# Mutating an antibody Fv against a Halomonas DUF2170 family protein

The target is a DUF2170 family protein from Halomonas, possibly a single domain of it.

Target sequence: MTSITSIKNDIAEHVMWNLDLQHDCIRITNDDEIDVYLAHHGHQIIIESLLFESDAVIDSASLNDHILRTHQLLPLSSVGIKNIGGVDYYIAFGALSSTSSSQDIIHEIDVLMSNIPKFVSAYSDHIRVGEPA

Starting Fv, numbered sequentially along each chain: VH: QVQLQESGPGLVAPSQSLSITCTVSGFSHTRFRVNWVRQPPGKGLEWLGMIESSDHQFYNSALKSRLSISKDNSKSQVFLKMNSLHTDDTARYYCARSVGFIIVYWGQGTTLTVSS VL: DIVLTQSPASLSASVGETVTITCRASGNIYNLVAWYQQKQGKSPQLLVYYAHKLADGVPSRFSGSGSGTQYSLKINSLQPEDFGSYYCQHVFLSTSTFGGGTKLEIK

Predicted complex (target, then binder):
């Protein structure tokens, strides 16, 4: 059974990222201060990052339709909604088999880190900041 | 309406520790994404860190070893702690709430003076 | 780390003039830029977010533009209440960086 600690050690040999083992995940930070979180759950490795909270979205039906039509245009990463602490967030994520090689995991992380600002920028027209409901 | 109010000790000696409390009202406590920003007298804004509703914390890399941000959702409070204070830490300290990465609501700030 | 270089550091202008303040990033920041106004002795206030969107209640004489590494805040037909300091900010999920600021003074 692959452990989160062994994944951290394997990745650390091949990258210059800051890897910080937390309770049940690895916080991974690059030189541009982009954070992603890696978790190992059963047969799957998930890497993810928050994009923005759902309450910041003007028209969620319109945004969701746009995301569903466009998120696959960026390689290897997807967009979804996740409830965290009672709040719905749009997230960017990648999913791998727990049997993936260190090189595949590193590539997925690198691509996700590159895609995060592109996702935020691409969907920012649906965001309006103001008083929360 | 969203309100943030900082409270802190005002004056602290060098080498001691700082604790500032941010009390938040006017939005759901489950949506706490609160930043700490400071401004030395006559100078610009410096981002210190953030805590989000998932309890993940992010810090200015230059100050990370001295900073700790925590929260108490039941009291709607966020705490900034800074160790090993220097006179260069003299500044006005703000807490500020983000929406979609954007800092939107600012407290009035509280002044910290570090002096012997 | 992304570094933001704001220019000019100081600017003198008269009421009715149009001014432009610039913010250059050390790498592409994909329009993830906010602009803030800070009047003497007050907290900062959001003006523009995502490079070009005006915050609620901000007069239309303010506008933001740019892409890639270069961004601008333009103030048309300056009013007396517009004098103060202006900051750009790289806004992102986990970290944030402010520009050094631009002090806009009455000529």
């Amino acid at each position: 059974m692959t452990s989160i600690t062994s994944i951290k050690n394997d990745i650390a040999e091949h990258v210059m990222w800051n890897l910080d083992l937390q309770h049940d995940c690895i916080r991974i930070t690059n030189d541009d201060e982009i954070d992603v979180y890696l978790a190992h759950h059963g047969h799957q490795i998930i890497i993810e990052s928050l994009l923005f909270e759902s309450d910041a979205v003007i028209d969620s039906a319109s945004l969701n339709d746009h995301i569903l039509r466009t998120h696959q245009l960026l390689p290897l990463s997807s967009v979804g909604i996740k409830n965290i602490g009672g709040v719905d967030y749009y997230i960017a994520f990648g999913a791998l088999s727990s049997t993936s090689s260190s090189q595949d995991i590193i590539h997925e992380i690198d691509v996700l880190m590159s895609n995060i600002p592109k996702f935020v920028s691409a969907y920012s027209d649906h965001i309006r900041v103001g008083e929360p409901a | 309406q969203v309100q943030l109010q900082e409270s802190g000790p005002g004056l602290v000696a060098p080498s001691q520790s700082l604790s500032i409390t941010c009390t938040v009202s006017g939005f759901s406590h489950t949506r706490f994404r609160v930043n700490w920003v400071r401004q030395p007298p006559g100078k610009g804004l410096e981002w210190l860190g953030m805590i989000e509703s998932s309890d993940h914390q992010f810090y200015n890399s230059a100050l990370k070893s001295r900073l700790s941000i925590s929260k108490d959702n039941s009291k709607s409070q966020v705490f900034l702690k800074m160790n090993s204070l220097h006179t260069d830490d003299t500044a006005r300290y703000y807490c500020a709430r983000s929406v979609g990465f954007i800092i939107v609501y600012w407290g009035q700030g509280t002044t910290l003076t570090v002096s012997s | 780390d992304i570094v933001l270089t704001q220019s000019p550091a100081s600017l003198s202008a008269s009421v009715g003039e149009t001014v432009t303040i610039t913010c250059r990033a050390s790498g592409n920041i994909y329009n993830l830029v906010a602009w803030y106004q800070q009047k003497q002795g007050k907290s900062p206030q959001l003006l523009v977010y995502y490079a070009h969107k005006l915050a609620d209640g901000v007069p239309s004489r303010f506008s933001g533009s740019g892409s890639g590494t270069q961004y601008s805040l333009k103030i048309n037909s300056l009013q007396p209440e517009d004098f103060g300091s202006y900051y750009c900010q790289h806004v992102f999920l986990s970290t944030s960086t402010f520009g050094g600021g631009t002090k806009l003074e009455i000529k």

All structures and binding changes here were predicted by computer, and none was measured in the lab.

## Trial 1: heavy-chain F101H

Upon F101H, in CDR-H3, the complex was predicted to form far more readily. Phe101 had packed against the target's Leu51 and Val120. His101 kept the Val120 contact and hydrogen-bonded to the backbone of Leu51. Histidine offers a flat ring with polar nitrogens, which probably suited a spot where a hydrophobic side chain lay beside an available backbone group. The mutation was carried forward.

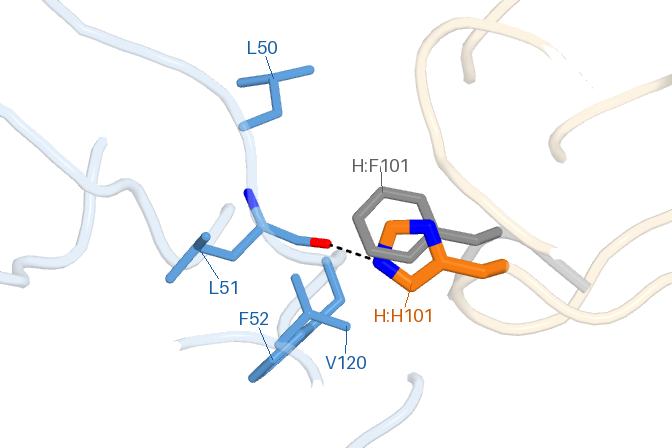
Heavy-chain F101H near Leu51 and Val120, with the old side chain gray, the new one orange and target residues blue. These views use one predicted model apiece and draw its polar contacts as dashes; a bond that most other predictions lack is treated as absent in the text.

## Trial 2: heavy-chain G100F

The modelled interface with G100F was far worse than that of the best design so far. Gly100, in CDR-H3, had made a backbone hydrogen bond to the target's Glu53. Phe100 packed against the target's Leu51 and Phe52 but lost that bond, suggesting that the ring fitted only by displacing the loop. Glycine stayed.

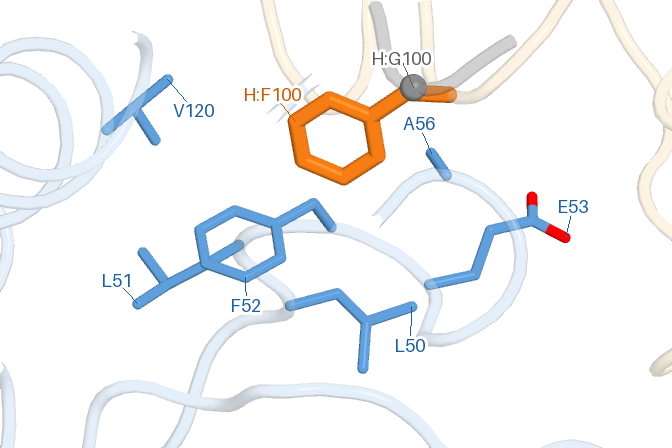
Heavy-chain G100F with the target's Leu51, Phe52 and Glu53.

## Trial 3: light-chain L32Q

With L32Q, predicted binding came out far weaker. Leu32, in CDR-L1, had rested on the target's helical residues Pro117, Val120 and Ser121. The variant could not be placed reliably, so its contacts were unknown, but a polar amide was plausibly a poor match for this largely nonpolar patch. Leucine was retained.

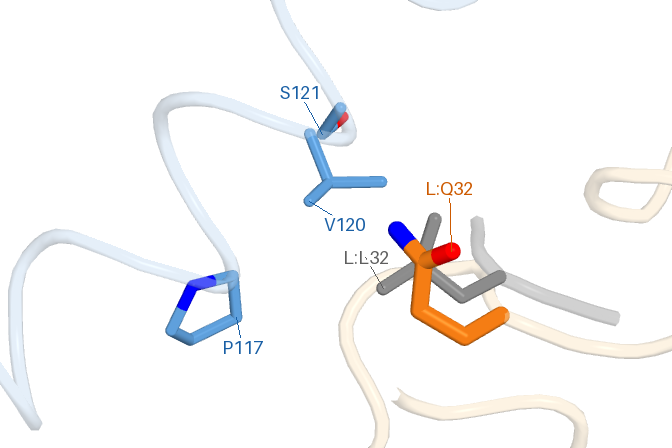
Light-chain L32Q beside the target's Pro117, Val120 and Ser121.

## Trial 4: light-chain Y30I and A55E

Upon Y30I and A55E together, the complex was expected to form far less readily. Tyr30, in CDR-L1, had packed on the target's Pro117 and Lys118, with a backbone hydrogen bond to Ser121. Ala55, in CDR-L2, had made no consistent target contact. No dependable arrangement emerged, and the loss of a ring could not be separated from the addition of a charge. Both mutations were dropped.

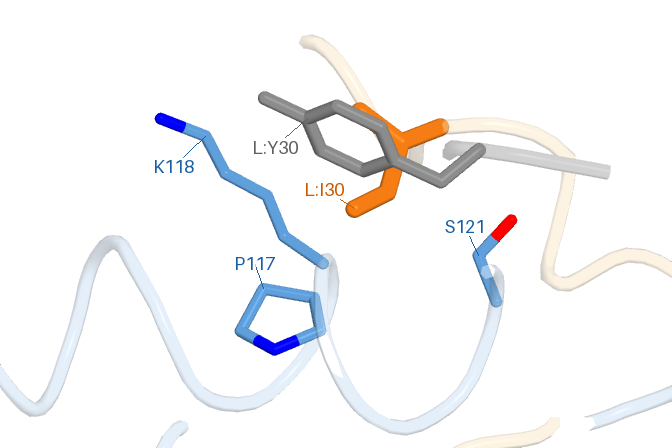
Light-chain Y30I with the target's Pro117, Lys118 and Ser121.

## Trial 5: heavy-chain G100A

The computed interface with G100A was better than that of the best design so far. Ala100 preserved glycine's backbone hydrogen bond to the target's Glu53 and added packing against Ile127. Unlike phenylalanine's ring, a methyl group apparently filled spare room without disturbing the bond, and it may also have stiffened the loop. G100A joined F101H.

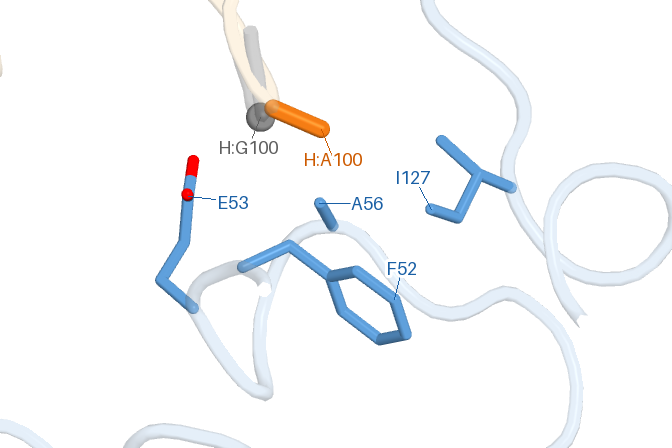
Heavy-chain G100A with the target's Glu53 and Ile127.

## Trial 6: heavy-chain I102L

With I102L, in CDR-H3, modelled binding came out weaker. Both side chains packed on the target's Val129. Elsewhere, salt bridges appeared, while light-chain Lys53 lost its hydrogen bond to the target's Ile127 backbone. The contacts gave no clear explanation, although isoleucine branches closer to the backbone and may have fitted better. It was kept.

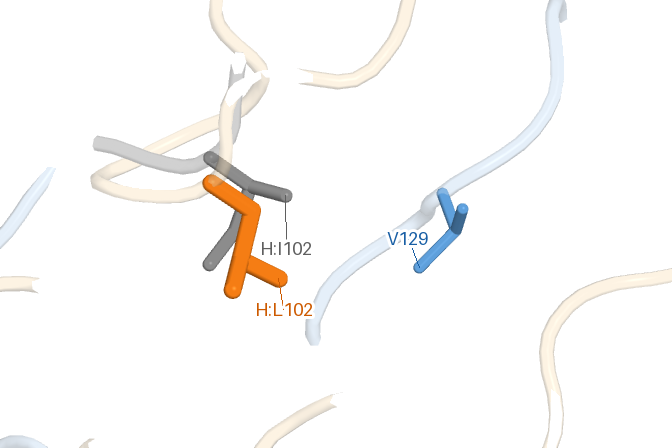
Heavy-chain I102L next to the target's Val129.

## Trial 7: light-chain Y30I and N31K

Upon Y30I and N31K, both in CDR-L1, the complex was predicted to form more readily. Ile30 kept tyrosine's contacts with the target's Pro117 and Lys118 and the backbone bond to Ser121, and now packed on Ser121 too. Lys31, like the asparagine before it, only grazed Ser121. Farther away, heavy-chain Ser54 gained a hydrogen bond to the target's Tyr37, and heavy-chain His56 settled against Arg27 and Thr29.

Neither mutation could be credited alone, and both were carried forward. The result cast suspicion on A55E in trial 4, though the surrounding design had also changed since then.

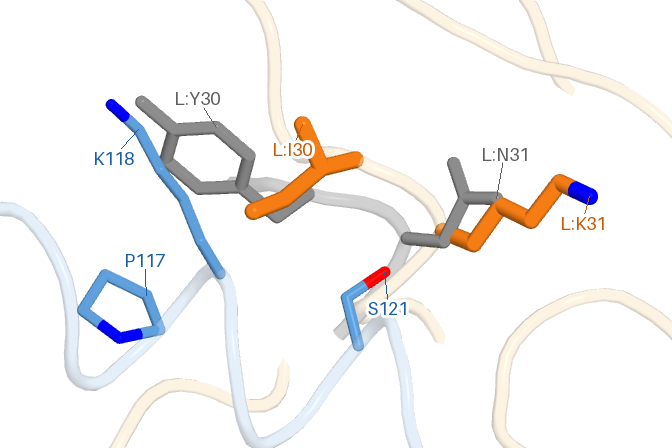
Light-chain Y30I and N31K with the target's Pro117, Lys118 and Ser121.

## Trial 8: heavy-chain I102L and light-chain Y49I

The predicted interface with I102L and Y49I was far worse than that of the best design so far. Ile102 had touched the target's Val129, while Tyr49, a framework residue, had packed on Arg128 and Val129 and hydrogen-bonded to the Val129 backbone. The variant's placement was too uncertain to interpret. I102L alone had cost less earlier, so losing tyrosine's ring and hydroxyl probably added to the damage. Neither was kept.

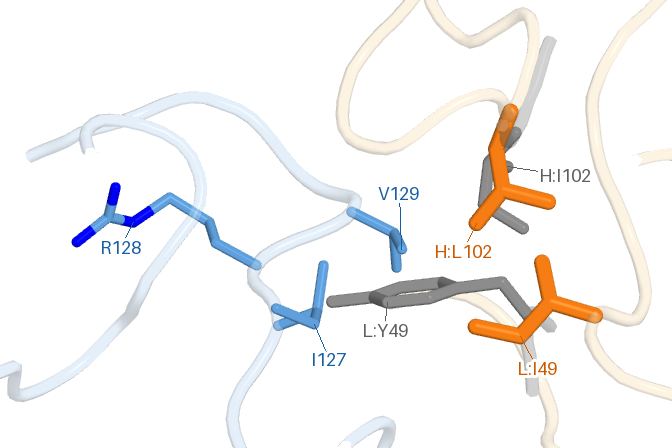
Light-chain Y49I and heavy-chain I102L with the target's Ile127, Arg128 and Val129.

## Trial 9: heavy-chain S98H

With S98H, in CDR-H3, computed binding came out far weaker. Both serine and histidine merely brushed the target's Glu53, yet the Fv shifted on the target, and heavy-chain Ser54 and His56 lost the contacts gained in trial 7. The larger side chain may have acted indirectly by reshaping the loop. Serine remained.

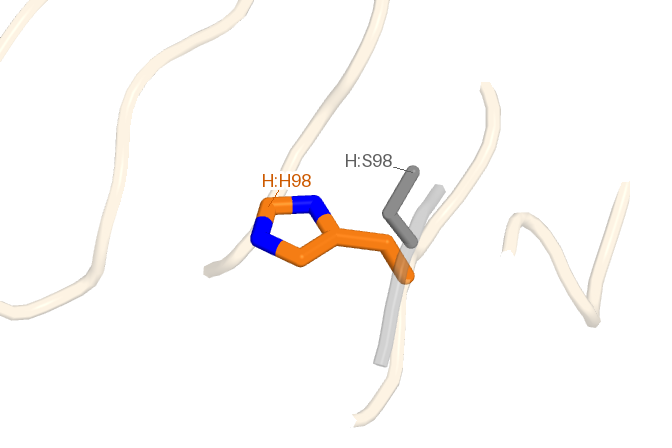
Heavy-chain S98H, with no target residue near enough to be drawn.

## Trial 10: light-chain I30V

Upon I30V, the complex was expected to form less readily. Val30 still packed on the target's Pro117 and Ser121 and kept the backbone hydrogen bond, but it no longer reached Lys118. Being one carbon shorter, valine probably covered too little of the helix. Isoleucine stayed.

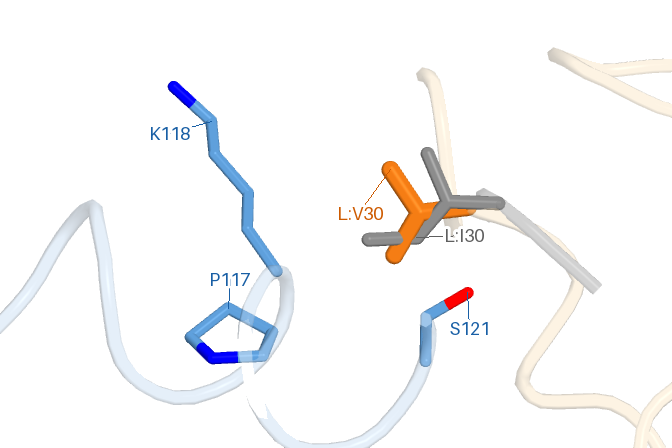
Light-chain I30V against the target's Pro117, Lys118 and Ser121.

## Trial 11: heavy-chain Y105S

The modelled interface with Y105S was worse than that of the best design so far. Tyr105, in CDR-H3, had been only in glancing contact with the target's Gly130 and Glu131. Ser105 gained a hydrogen bond to Glu131, while light-chain His52 lost its bond to the target's Asp125. A new bond to a loop near the target's end may have been worth little, or the ring may have supported CDR-H3. Tyrosine was retained.

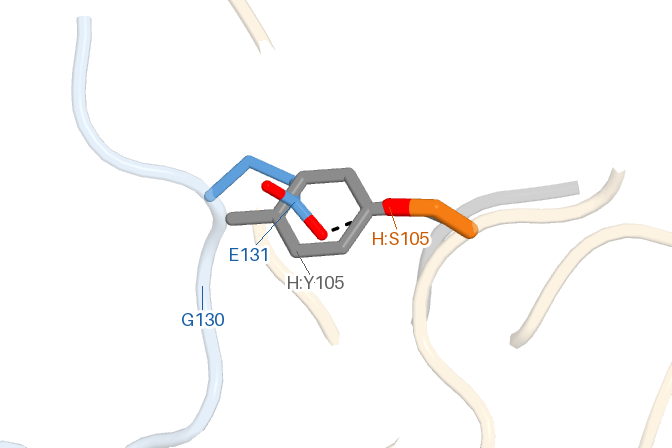
Heavy-chain Y105S near the target's Gly130 and Glu131.

## Trial 12: light-chain H52D

With H52D, in CDR-L2, predicted binding came out weaker. His52 had hydrogen-bonded to the target's Asp125, whereas Asp52 found no lasting partner. Aspartate normally cannot donate a hydrogen bond to another carboxylate, and the two negative charges probably repelled each other. Histidine was kept.

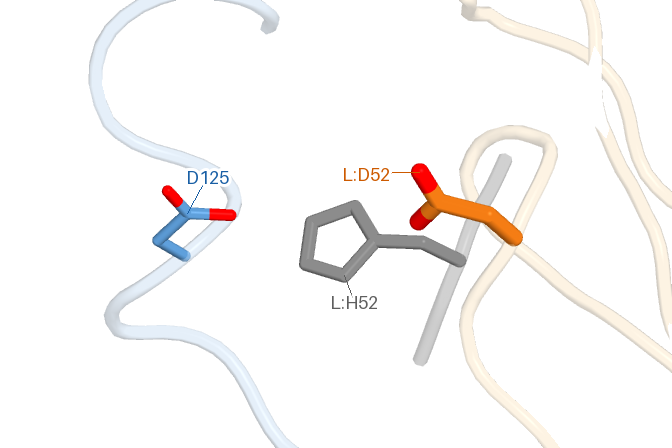
Light-chain H52D beside the target's Asp125.

## Trial 13: heavy-chain A100W

Upon A100W, the complex was predicted to form far less readily. Ala100 had combined a backbone bond to the target's Glu53 with packing on Ile127, while the tryptophan variant gave no trustworthy placement. Taken with glycine and phenylalanine, this suggested room for a methyl group but not an aromatic ring. Alanine remained.

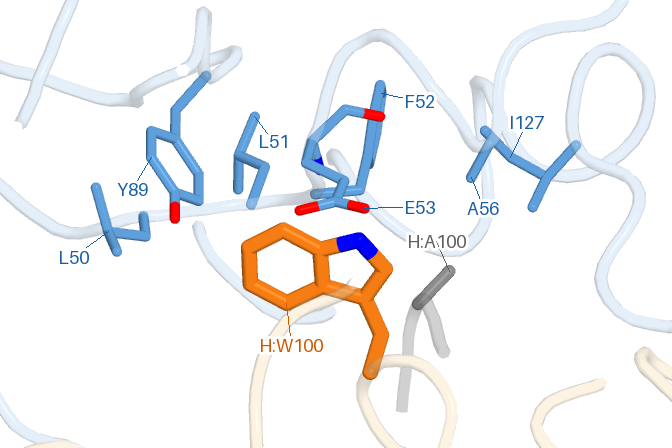
Heavy-chain A100W among the target's Leu51, Phe52, Glu53 and Ile127.

## Trial 14: heavy-chain R31L and V104D

The computed interface with R31L and V104D was worse than that of the best design so far. In CDR-H1, Arg31 had touched the target's Gly85, and Leu31 met Val87 instead. In CDR-H3, Asp104 kept valine's contact with the target's Val129 and added packing and a hydrogen bond to the Gly130 backbone. Putting a charge beside Val129 may have been costly, as may removing a positive charge near an acidic target. The effects were inseparable, and both mutations were dropped.

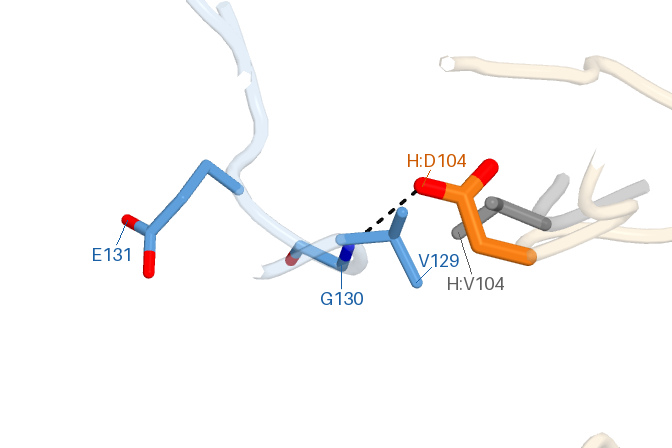
Heavy-chain V104D with the target's Val129, Gly130 and Glu131.

## Trial 15: heavy-chain V99I and V104I

With V99I and V104I, both in CDR-H3, modelled binding came out far weaker. Both valines had packed on the target's Val129. The isoleucines did too, with Ile99 also reaching Ala56 and Ile104 reaching Gly130, but several CDR-H2 contacts were lost. Crowding around Val129 may have nudged the Fv, though neither mutation was tested alone. The valines stayed.

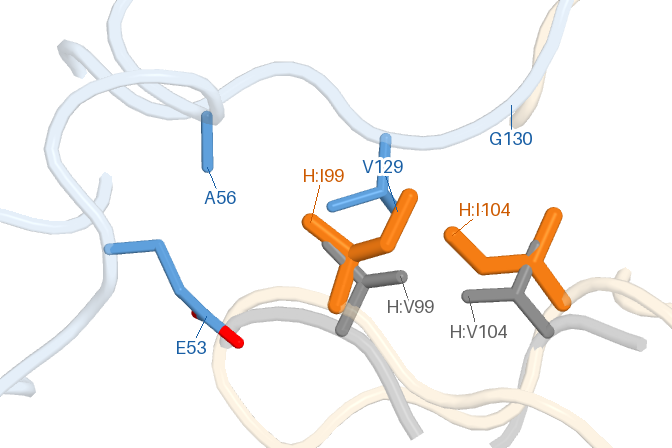
Heavy-chain V99I and V104I with the target's Ala56, Val129 and Gly130.

## The best design and what the target wants

The best design came from trial 7 and carried heavy-chain G100A and F101H with light-chain Y30I and N31K. Its interface was modelled with confidence, and it was predicted to bind far better than the starting Fv.

Final sequence: VH: QVQLQESGPGLVAPSQSLSITCTVSGFSHTRFRVNWVRQPPGKGLEWLGMIESSDHQFYNSALKSRLSISKDNSKSQVFLKMNSLHTDDTARYYCARSVAHIIVYWGQGTTLTVSS VL: DIVLTQSPASLSASVGETVTITCRASGNIIKLVAWYQQKQGKSPQLLVYYAHKLADGVPSRFSGSGSGTQYSLKINSLQPEDFGSYYCQHVFLSTSTFGGGTKLEIK

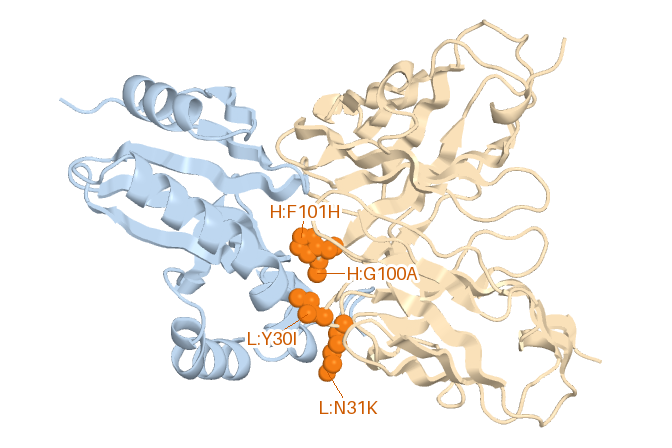
The whole final complex, with the target pale blue, the Fv pale orange and side chains that differ from the start as orange spheres.

At the target's Leu51 and Glu53, the predictions favored closely fitted hydrogen bonding: histidine at heavy-chain 101, and alanine at 100, small enough to keep its backbone bond while touching Ile127. Around the target's Val129, they favored retaining heavy-chain Val99, Ile102 and Val104, along with light-chain Tyr49.

Along the target's helix, they favored nonpolar side chains near Pro117, namely light-chain Leu32 and Ile30 (adopted together with Lys31), and a hydrogen-bond donor such as light-chain His52 facing Asp125. Light-chain Tyr50, Lys53, Asp56 and Phe92 and the heavy-chain CDR-H2 loop also contacted the target, but their preferences went untested.

The predictions argued against aromatic bulk at heavy-chain 98 or 100, enlarging heavy-chain 99 and 104 together, a polar amide at light-chain 32, a shorter side chain than isoleucine at light-chain 30, and a negative charge facing the target's Asp125. Added contacts often accompanied weaker predicted binding, so fit appeared to matter more than sheer contact.